# An antibody against an arginine-rich surface

An arginine stands out from one strand of the target, a bacterial DUF4258 domain-containing protein, and faces an acidic loop of the antibody. What kinds of side chain suit this residue and its surroundings?

Target sequence: MVKIVWSDYIQYRATLRGFDLEQIEEILRFSAEKYYDSATSRLVVVGKHNNDLVLIPYEENPDLIMPVTIHVTTRQQVRFRLKTGRFVIYESYKNDLF

Starting antibody Fv: VH: QVQLQQSGPELVRPGASVKMSCKASGYIFTFGNMHWVKQRPGQALEWIGMINPRKGKETLNQKFRGKATLNVDKSSNTAYMQLSSLTSEDSAVYYCARLDGDDHYWGQGTTLTVSS VL: DIQMTQSPASLSASVGETVTITCRASENIGDSLTWYQQKQGKSPQLLVYNANNLGEGVPSRFSGSGSGTQFSLKINSLQPEDFGGYFCQHGLIAPFTFGGGTKLEVK

The two are predicted to dock like this:
Amino acid sequence: MVKIVWSDYIQYRATLRGFDLEQIEEILRFSAEKYYDSATSRLVVVGKHNNDLVLIPYEENPDLIMPVTIHVTTRQQVRFRLKTGRFVIYESYKNDLF
Amino acid sequence: QVQLQQSGPELVRPGASVKMSCKASGYIFTFGNMHWVKQRPGQALEWIGMINPRKGKETLNQKFRGKATLNVDKSSNTAYMQLSSLTSEDSAVYYCARLDGDDHYWGQGTTLTVSS
Amino acid sequence: DIQMTQSPASLSASVGETVTITCRASENIGDSLTWYQQKQGKSPQLLVYNANNLGEGVPSRFSGSGSGTQFSLKINSLQPEDFGGYFCQHGLIAPFTFGGGTKLEVK
């Protein structure tokens, strides 16, 4: 398994906002819904945290994944970002990251 | 803790070029874009452009094409901006910044004065 | 390019008052809007990101709202330290333009 690096910031934010680090880890490791965010040059993964849709910006290299933060989002906002080209399908961008 | 340390103030003559720097620490330099922003005294912020340090790809505001050139040196975690053909309109404070969600960090600014 | 129109350009208010600053995008930007505070002579500081999320350490008297093309920053019960400059910026697609700014002055 790729190593997940948990910064003090993401741990603090998860506690403050009531996010479960175990669910965040499951999304990071197993969600197939990944994008490149061209506005921030960061990767994002989308998944369900309890009843919420969440968006997790993260950084990666071949050895590690580092989540930056977590936000509640909506399917409409994700779809809008794809439509406008802000989000790009992860598979089509993958070679430019490594 | 993320820090962006910019180079010191510059006083230059019209027609010259200047190169200013932004040294990053406290994060992996290749993660995310470095933005550059102009602010003339008493005026609004202007987005100049950004550079993706992983591949060195710049994206410029069309207003600054031919004026600004963005570069990075990954070995020193430093971003650079060169301004060319300077005029008095280029006198401003210039910021480097990271701008991603709640992950916002600004340099302290570099003051450029173009005077004859 | 997406234009950001911010209003008012200046605003006078007293400590304890509630004020609202608005920002309009020329195109639908979803929730891709950031609000900054800038004290004279200082770098901008994050207040609100993604239209309605408070930055870390930002007092709860600040709030952002809106989506699409209309956005607002509200400051409840103004404090002396709240006077200064305020700017919006969109983050959808480059160029990431700023609003013209609002100068909030003590009455």

Every structure and outcome here is a computer's forecast, not a laboratory measurement. Numbering runs sequentially along each chain. Antibody residues carry HC (heavy chain) or LC (light chain), and all others belong to the target.

That arginine is Arg42, initially paired with HC Asp100 and HC Asp103. The light chain meets Phe80, Arg81 and Arg86. Each candidate is built from the running best and compared with it, beginning with the starting antibody.

## Arg42 and the rim of the site

What happens with HC K55I and LC G91L?

Prediction: binding is essentially unchanged. HC Ile55 gives up the lysine's salt bridge to Asp96, while HC Arg54 gains a hydrogen bond to Tyr93. LC Leu91 still bonds to Arg86 through its backbone, which does not require glycine.

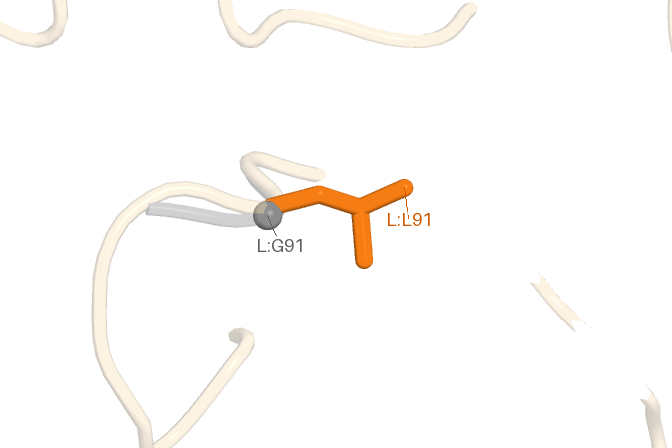
LC G91L, with no target residue near enough to draw; close-ups show old side chains gray, new ones orange and target residues blue. In every panel, a dashed line is a polar contact in that particular model; the text counts only contacts that most of the models share.

How do HC D100N and LC L54M fare?

Prediction: the pair is tolerated. Neutral HC Asn100 trades the Arg42 salt bridge for a backbone hydrogen bond and escapes the like charge of Asp37, effects that may cancel. LC Met54, like the leucine, only grazes Arg17.

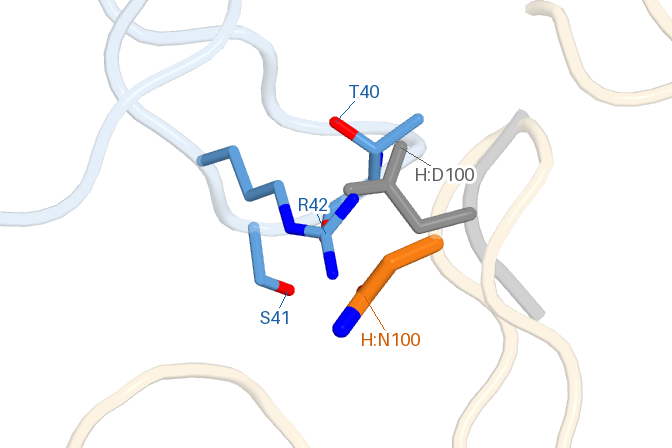
HC D100N with Thr40, Ser41 and Arg42.

What follows from HC N52D and HC H104D?

Prediction: the modelled interface improves, making this the running best. Neither aspartate holds a steady target contact, and HC Asp102 even loses its bond to Tyr9. The contacts do not explain the gain, though extra negative charge may suit this arginine-rich site.

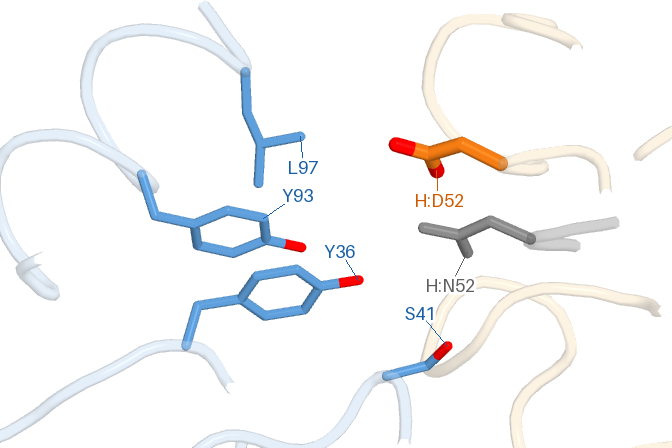
HC N52D with Tyr36, Ser41, Tyr93 and Leu97.

Suppose we try HC D52L with LC N50W?

Prediction: affinity stays about level. HC Leu52 now rests against Ser41, and LC Trp50 lies against His71 and Arg81, which the asparagine only brushed. The larger side chains fit without apparent benefit, so the running best stands.

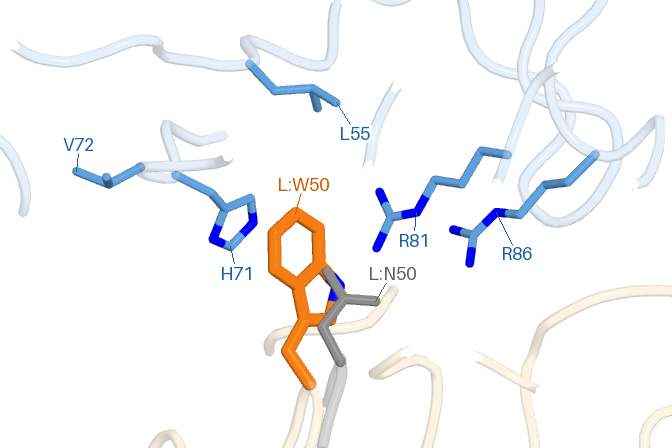
LC N50W with His71, Arg81 and Arg86.

## The third loops and their neighbours

What do HC D100E and LC S32G do?

Prediction: binding is weaker. The longer HC Glu100 keeps the Arg42 salt bridge but approaches negatively charged Glu59. LC Gly32 lacks the hydroxyl that bonded to Arg86. Either could be responsible.

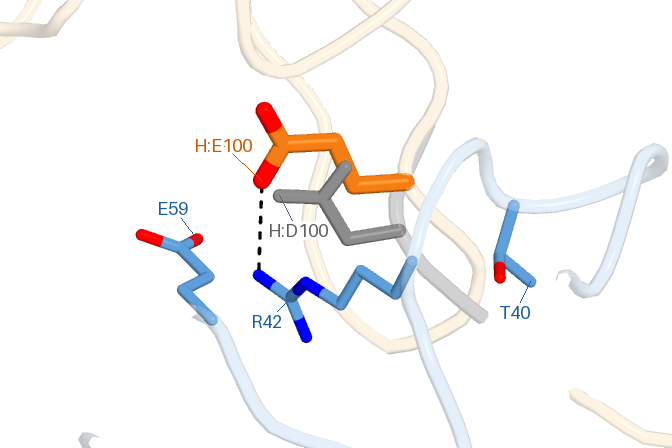
HC D100E with Thr40, Arg42 and Glu59.

And LC I29K with LC L92W?

Prediction: the modelled interface deteriorates sharply, and the antibody cannot be placed reliably. LC Leu92 had nestled against Phe80, Thr84 and Arg86, where tryptophan may be too large. LC Ile29 hardly reached Phe80, but a charge there could disturb its loop.

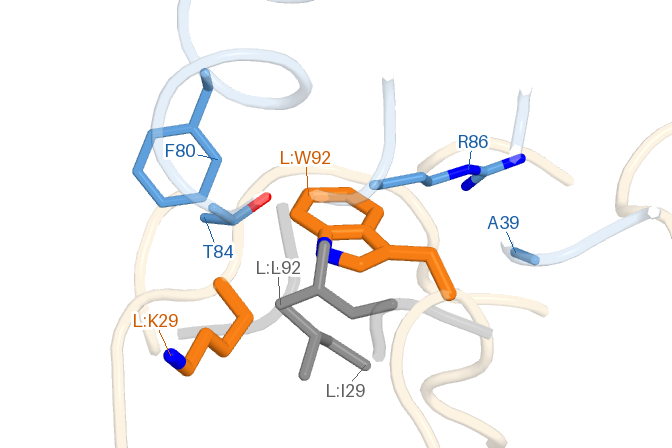
LC L92W and LC I29K with Phe80, Thr84 and Arg86.

What comes of LC Y49Q and LC I93S?

Prediction: affinity falls. LC Tyr49 skimmed Arg13, Arg17 and His71, whereas glutamine skims only His71. LC Ser93 loses the isoleucine's light touch on Thr84, Gly85 and Arg86. Even glancing contacts may add up.

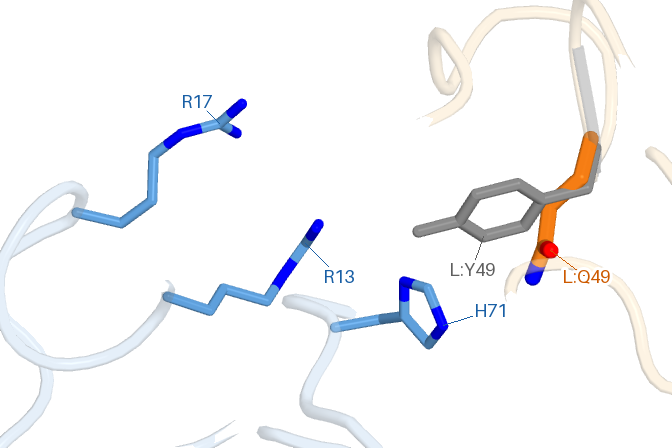
LC Y49Q with Arg13, Arg17 and His71.

How does the target respond to HC G101D and HC D103E?

Prediction: binding is much stronger, and this becomes the running best. HC Gly101 only grazed Thr40, but aspartate meets Pro57 and forms a salt bridge with Arg42, despite nearby Asp37. HC Asp103 had lost steady contact, and the longer glutamate reaches Arg42. HC Asp100 gives up that arginine and shifts to Thr40. The new arrangement of acids probably suits Arg42 better, though neither substitution can be credited alone.

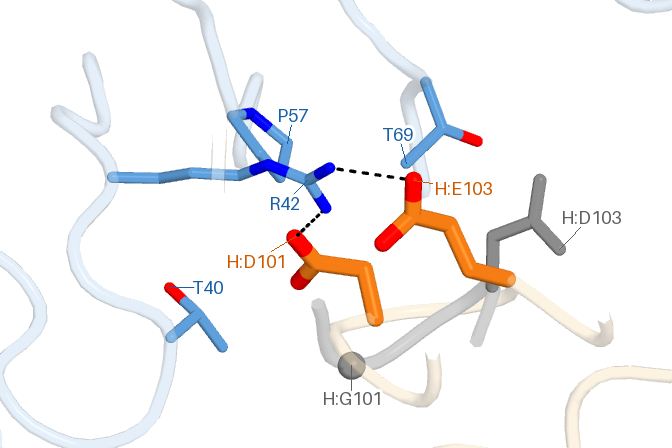
HC G101D and HC D103E with Thr40, Arg42 and Pro57.

What about HC D52N with LC G91S?

Prediction: binding is reduced. LC Ser91 adds a side-chain hydrogen bond to Arg86, while HC Asn52 remains peripheral, near Ser41. However, HC Asp101 switches from Arg42 to Arg86, a rearrangement that may outweigh the added bond.

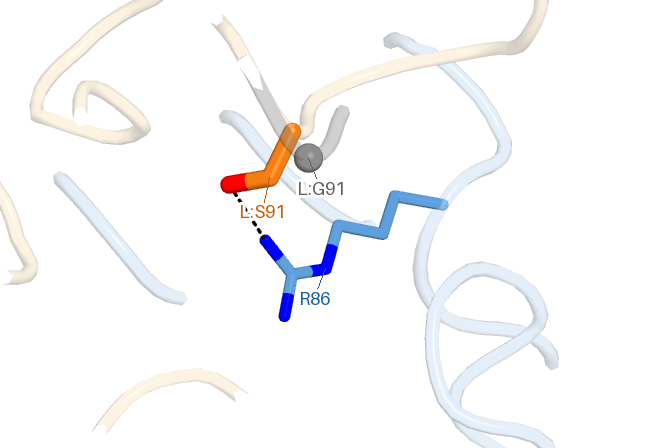
LC G91S with Arg86.

## The helix bearing Gln77, Phe80 and Arg81

Where do LC D31Y and LC N50Q lead?

Prediction: affinity falls steeply. LC Asp31 held Gln77 through a backbone hydrogen bond and Arg81 through a salt bridge, and tyrosine keeps neither. LC Gln50 moves its hydrogen bond from His71 to Arg81, probably a poor replacement for a charge pair.

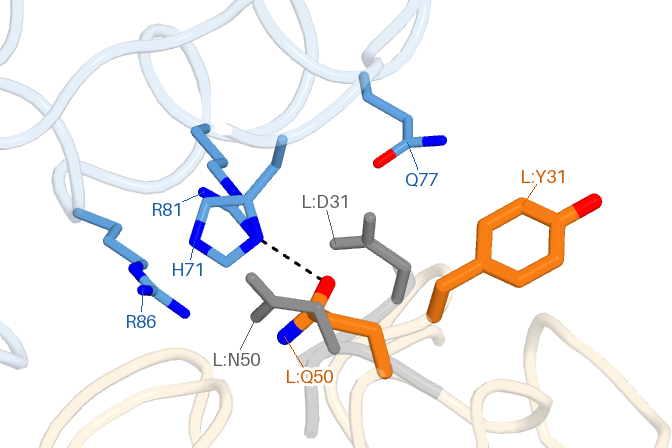
LC D31Y and LC N50Q with His71, Gln77 and Arg81.

What if LC D31F accompanies LC L92W?

Prediction: the pair is severely damaging, leaving no trustworthy model of the complex. Phenylalanine cannot offer Arg81 the aspartate's charge, and tryptophan may crowd the leucine's place beside Phe80.

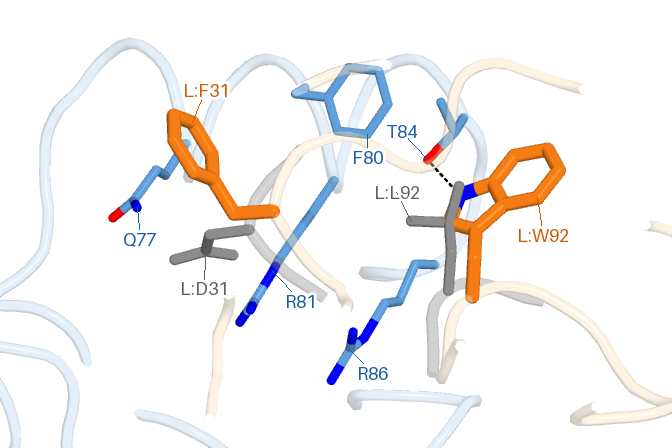
LC D31F and LC L92W with Gln77, Phe80, Arg81 and Arg86.

How about LC L54I with LC L92F?

Prediction: binding is much weaker. LC Ile54 loses only a faint contact with Arg17. LC Phe92 retains Phe80 and Thr84 but loses Arg86, and HC Asp101 leaves Arg42. With the tryptophan candidates, this suggests that an aromatic ring fits here less well than leucine.

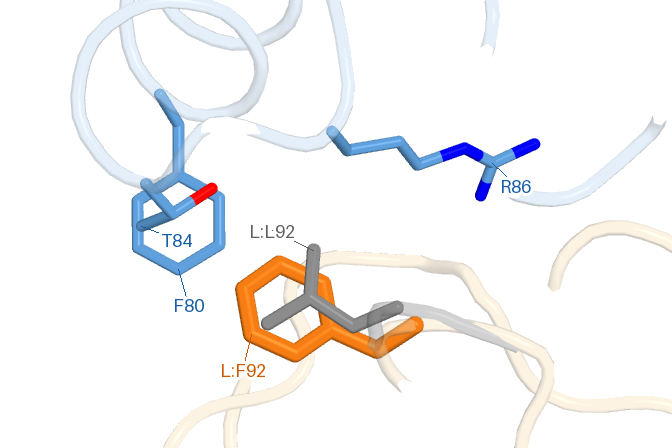
LC L92F with Phe80, Thr84 and Arg86.

What is the effect of HC N33Y and LC D31K?

Prediction: the modelled interface deteriorates greatly. HC Tyr33 leans on Ala39 and Thr40, sacrificing the asparagine's hydrogen bonds to Ser41 and the Thr40 backbone. LC Lys31 loses the Arg81 salt bridge and carries the same charge as that arginine.

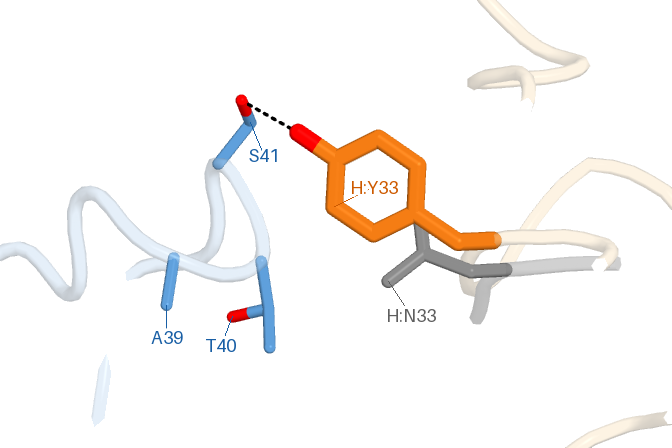
HC N33Y with Ala39, Thr40 and Ser41, the old binder overlaid on the new pose.

What do we expect from LC D31N and LC G91S?

Prediction: affinity falls. LC Asn31 preserves the Gln77 contacts but offers Arg81 a neutral hydrogen bond in place of a salt bridge. LC Ser91 again bonds to Arg86, and HC Asp101 again leaves Arg42. Since serine appeared in an earlier weaker prediction, the lost charge cannot take all the blame with certainty.

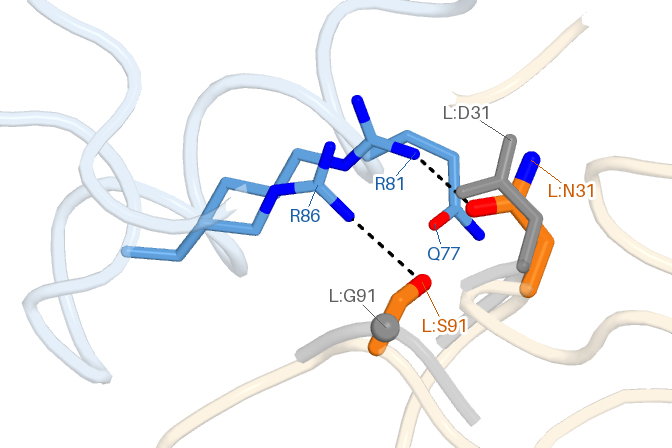
LC D31N and LC G91S with Gln77, Arg81 and Arg86.

## The first loops and the tip of CDR-H3

How do HC N33A and LC F96V turn out?

Prediction: binding is reduced. HC Ala33 bonds backbone to backbone with Thr40 but loses Ser41, and the smaller LC Val96 no longer reaches Ala39. Both changes plausibly loosen the hold on this stretch of the target.

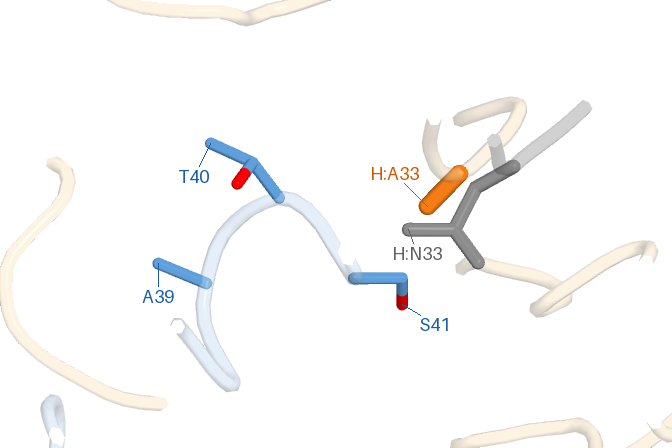
HC N33A with Ala39, Thr40 and Ser41.

What results from HC G32F and LC I29E?

Prediction: binding is about unchanged, although the pose shifts. HC Phe32 presses against Arg42 and Val68, where glycine merely brushed Thr40 and Glu59. LC Glu29 stays at the fringe of Phe80. Contacts gained may offset those lost, and the running best stays.

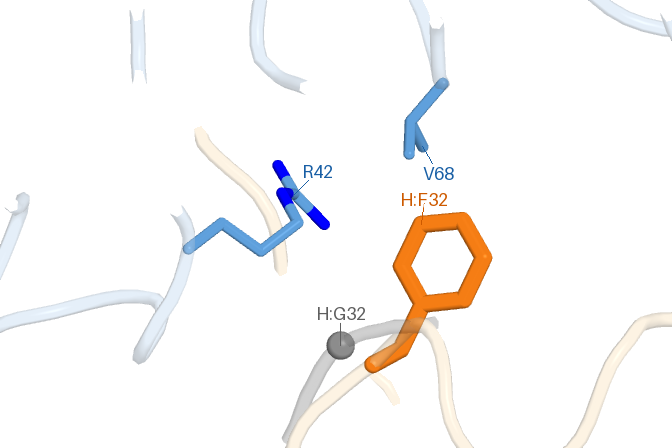
HC G32F with Arg42 and Val68, the old binder overlaid on the new pose.

And LC N28Y together with LC G30E?

Prediction: the pair is highly damaging. Both new residues lie against Phe80, as LC Asn28 did, and LC Glu30 adds a salt bridge to Arg81. These local contacts do not explain the drop, but heavy-chain contacts with Thr40 disappear, hinting that the antibody sits differently.

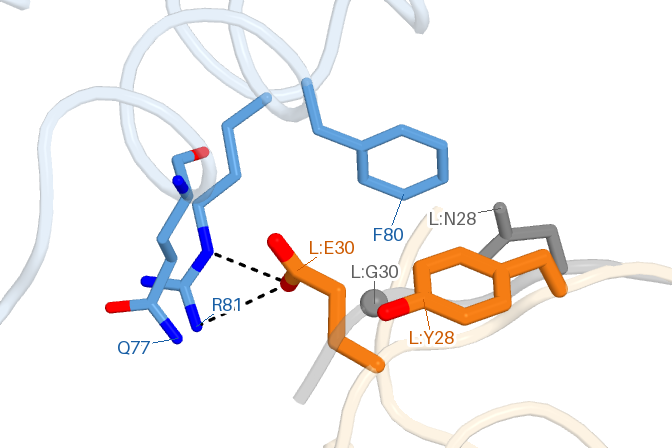
LC N28Y and LC G30E with Gln77, Phe80 and Arg81.

What happens with HC D102P and HC E103D?

Prediction: binding is far weaker. HC Pro102 still touches Tyr9 and Thr69 but lacks the aspartate's hydrogen bonds to them, and may constrain the loop. The shorter HC Asp103 loses the glutamate's salt bridge to Arg42.

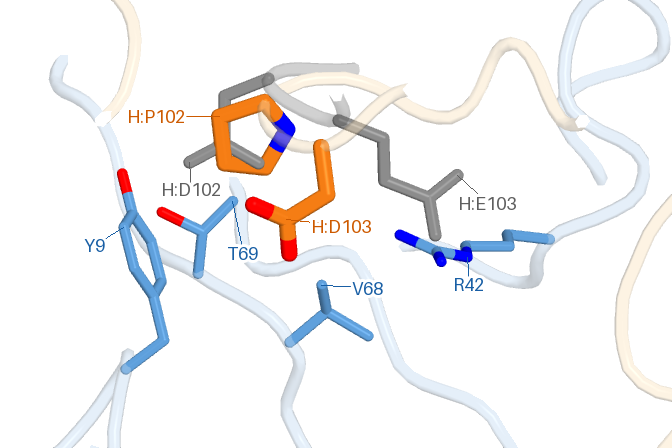
HC D102P and HC E103D with Tyr9, Arg42 and Thr69.

## The whole interface

The best design carries HC N52D, HC G101D, HC D103E and HC H104D. Its modelled interface is confident, and its predicted binding is much stronger than the starting antibody's.

Final sequence: VH: QVQLQQSGPELVRPGASVKMSCKASGYIFTFGNMHWVKQRPGQALEWIGMIDPRKGKETLNQKFRGKATLNVDKSSNTAYMQLSSLTSEDSAVYYCARLDDDEDYWGQGTTLTVSS VL: DIQMTQSPASLSASVGETVTITCRASENIGDSLTWYQQKQGKSPQLLVYNANNLGEGVPSRFSGSGSGTQFSLKINSLQPEDFGGYFCQHGLIAPFTFGGGTKLEVK

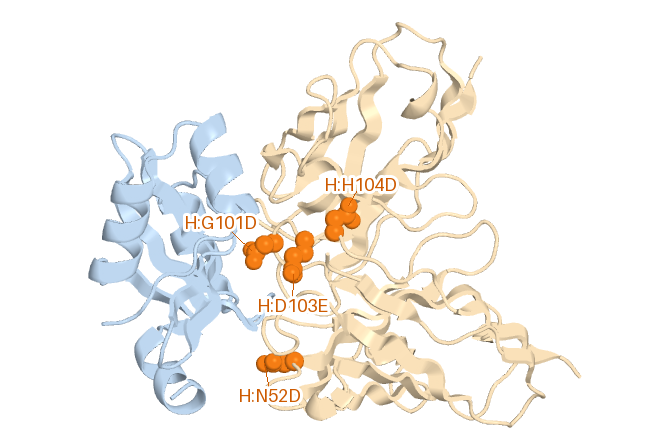
The final complex, with the target pale blue, the binder pale orange and side chains that differ from the start as orange spheres.

What does this target want from a binder? Substitutions came in pairs, so lessons about single positions are inferences. The predictions favor well-placed acids: HC Asp101 and HC Glu103 at Arg42, HC Asp102 at Tyr9 and Thr69, and LC Asp31 at Arg81. They favor small polar side chains at HC Asn33, for Thr40 and Ser41, and at LC Ser32, for Arg86. Among hydrophobic residues, they favor LC Leu92 against Phe80, Thr84 and Arg86, and LC Phe96 against Ala39.

They argue against aromatic rings at LC position 92, serine at LC position 91, losing the acid at LC position 31, and extending an acid toward Glu59. An added contact appears most useful when it leaves the rest of this network in place.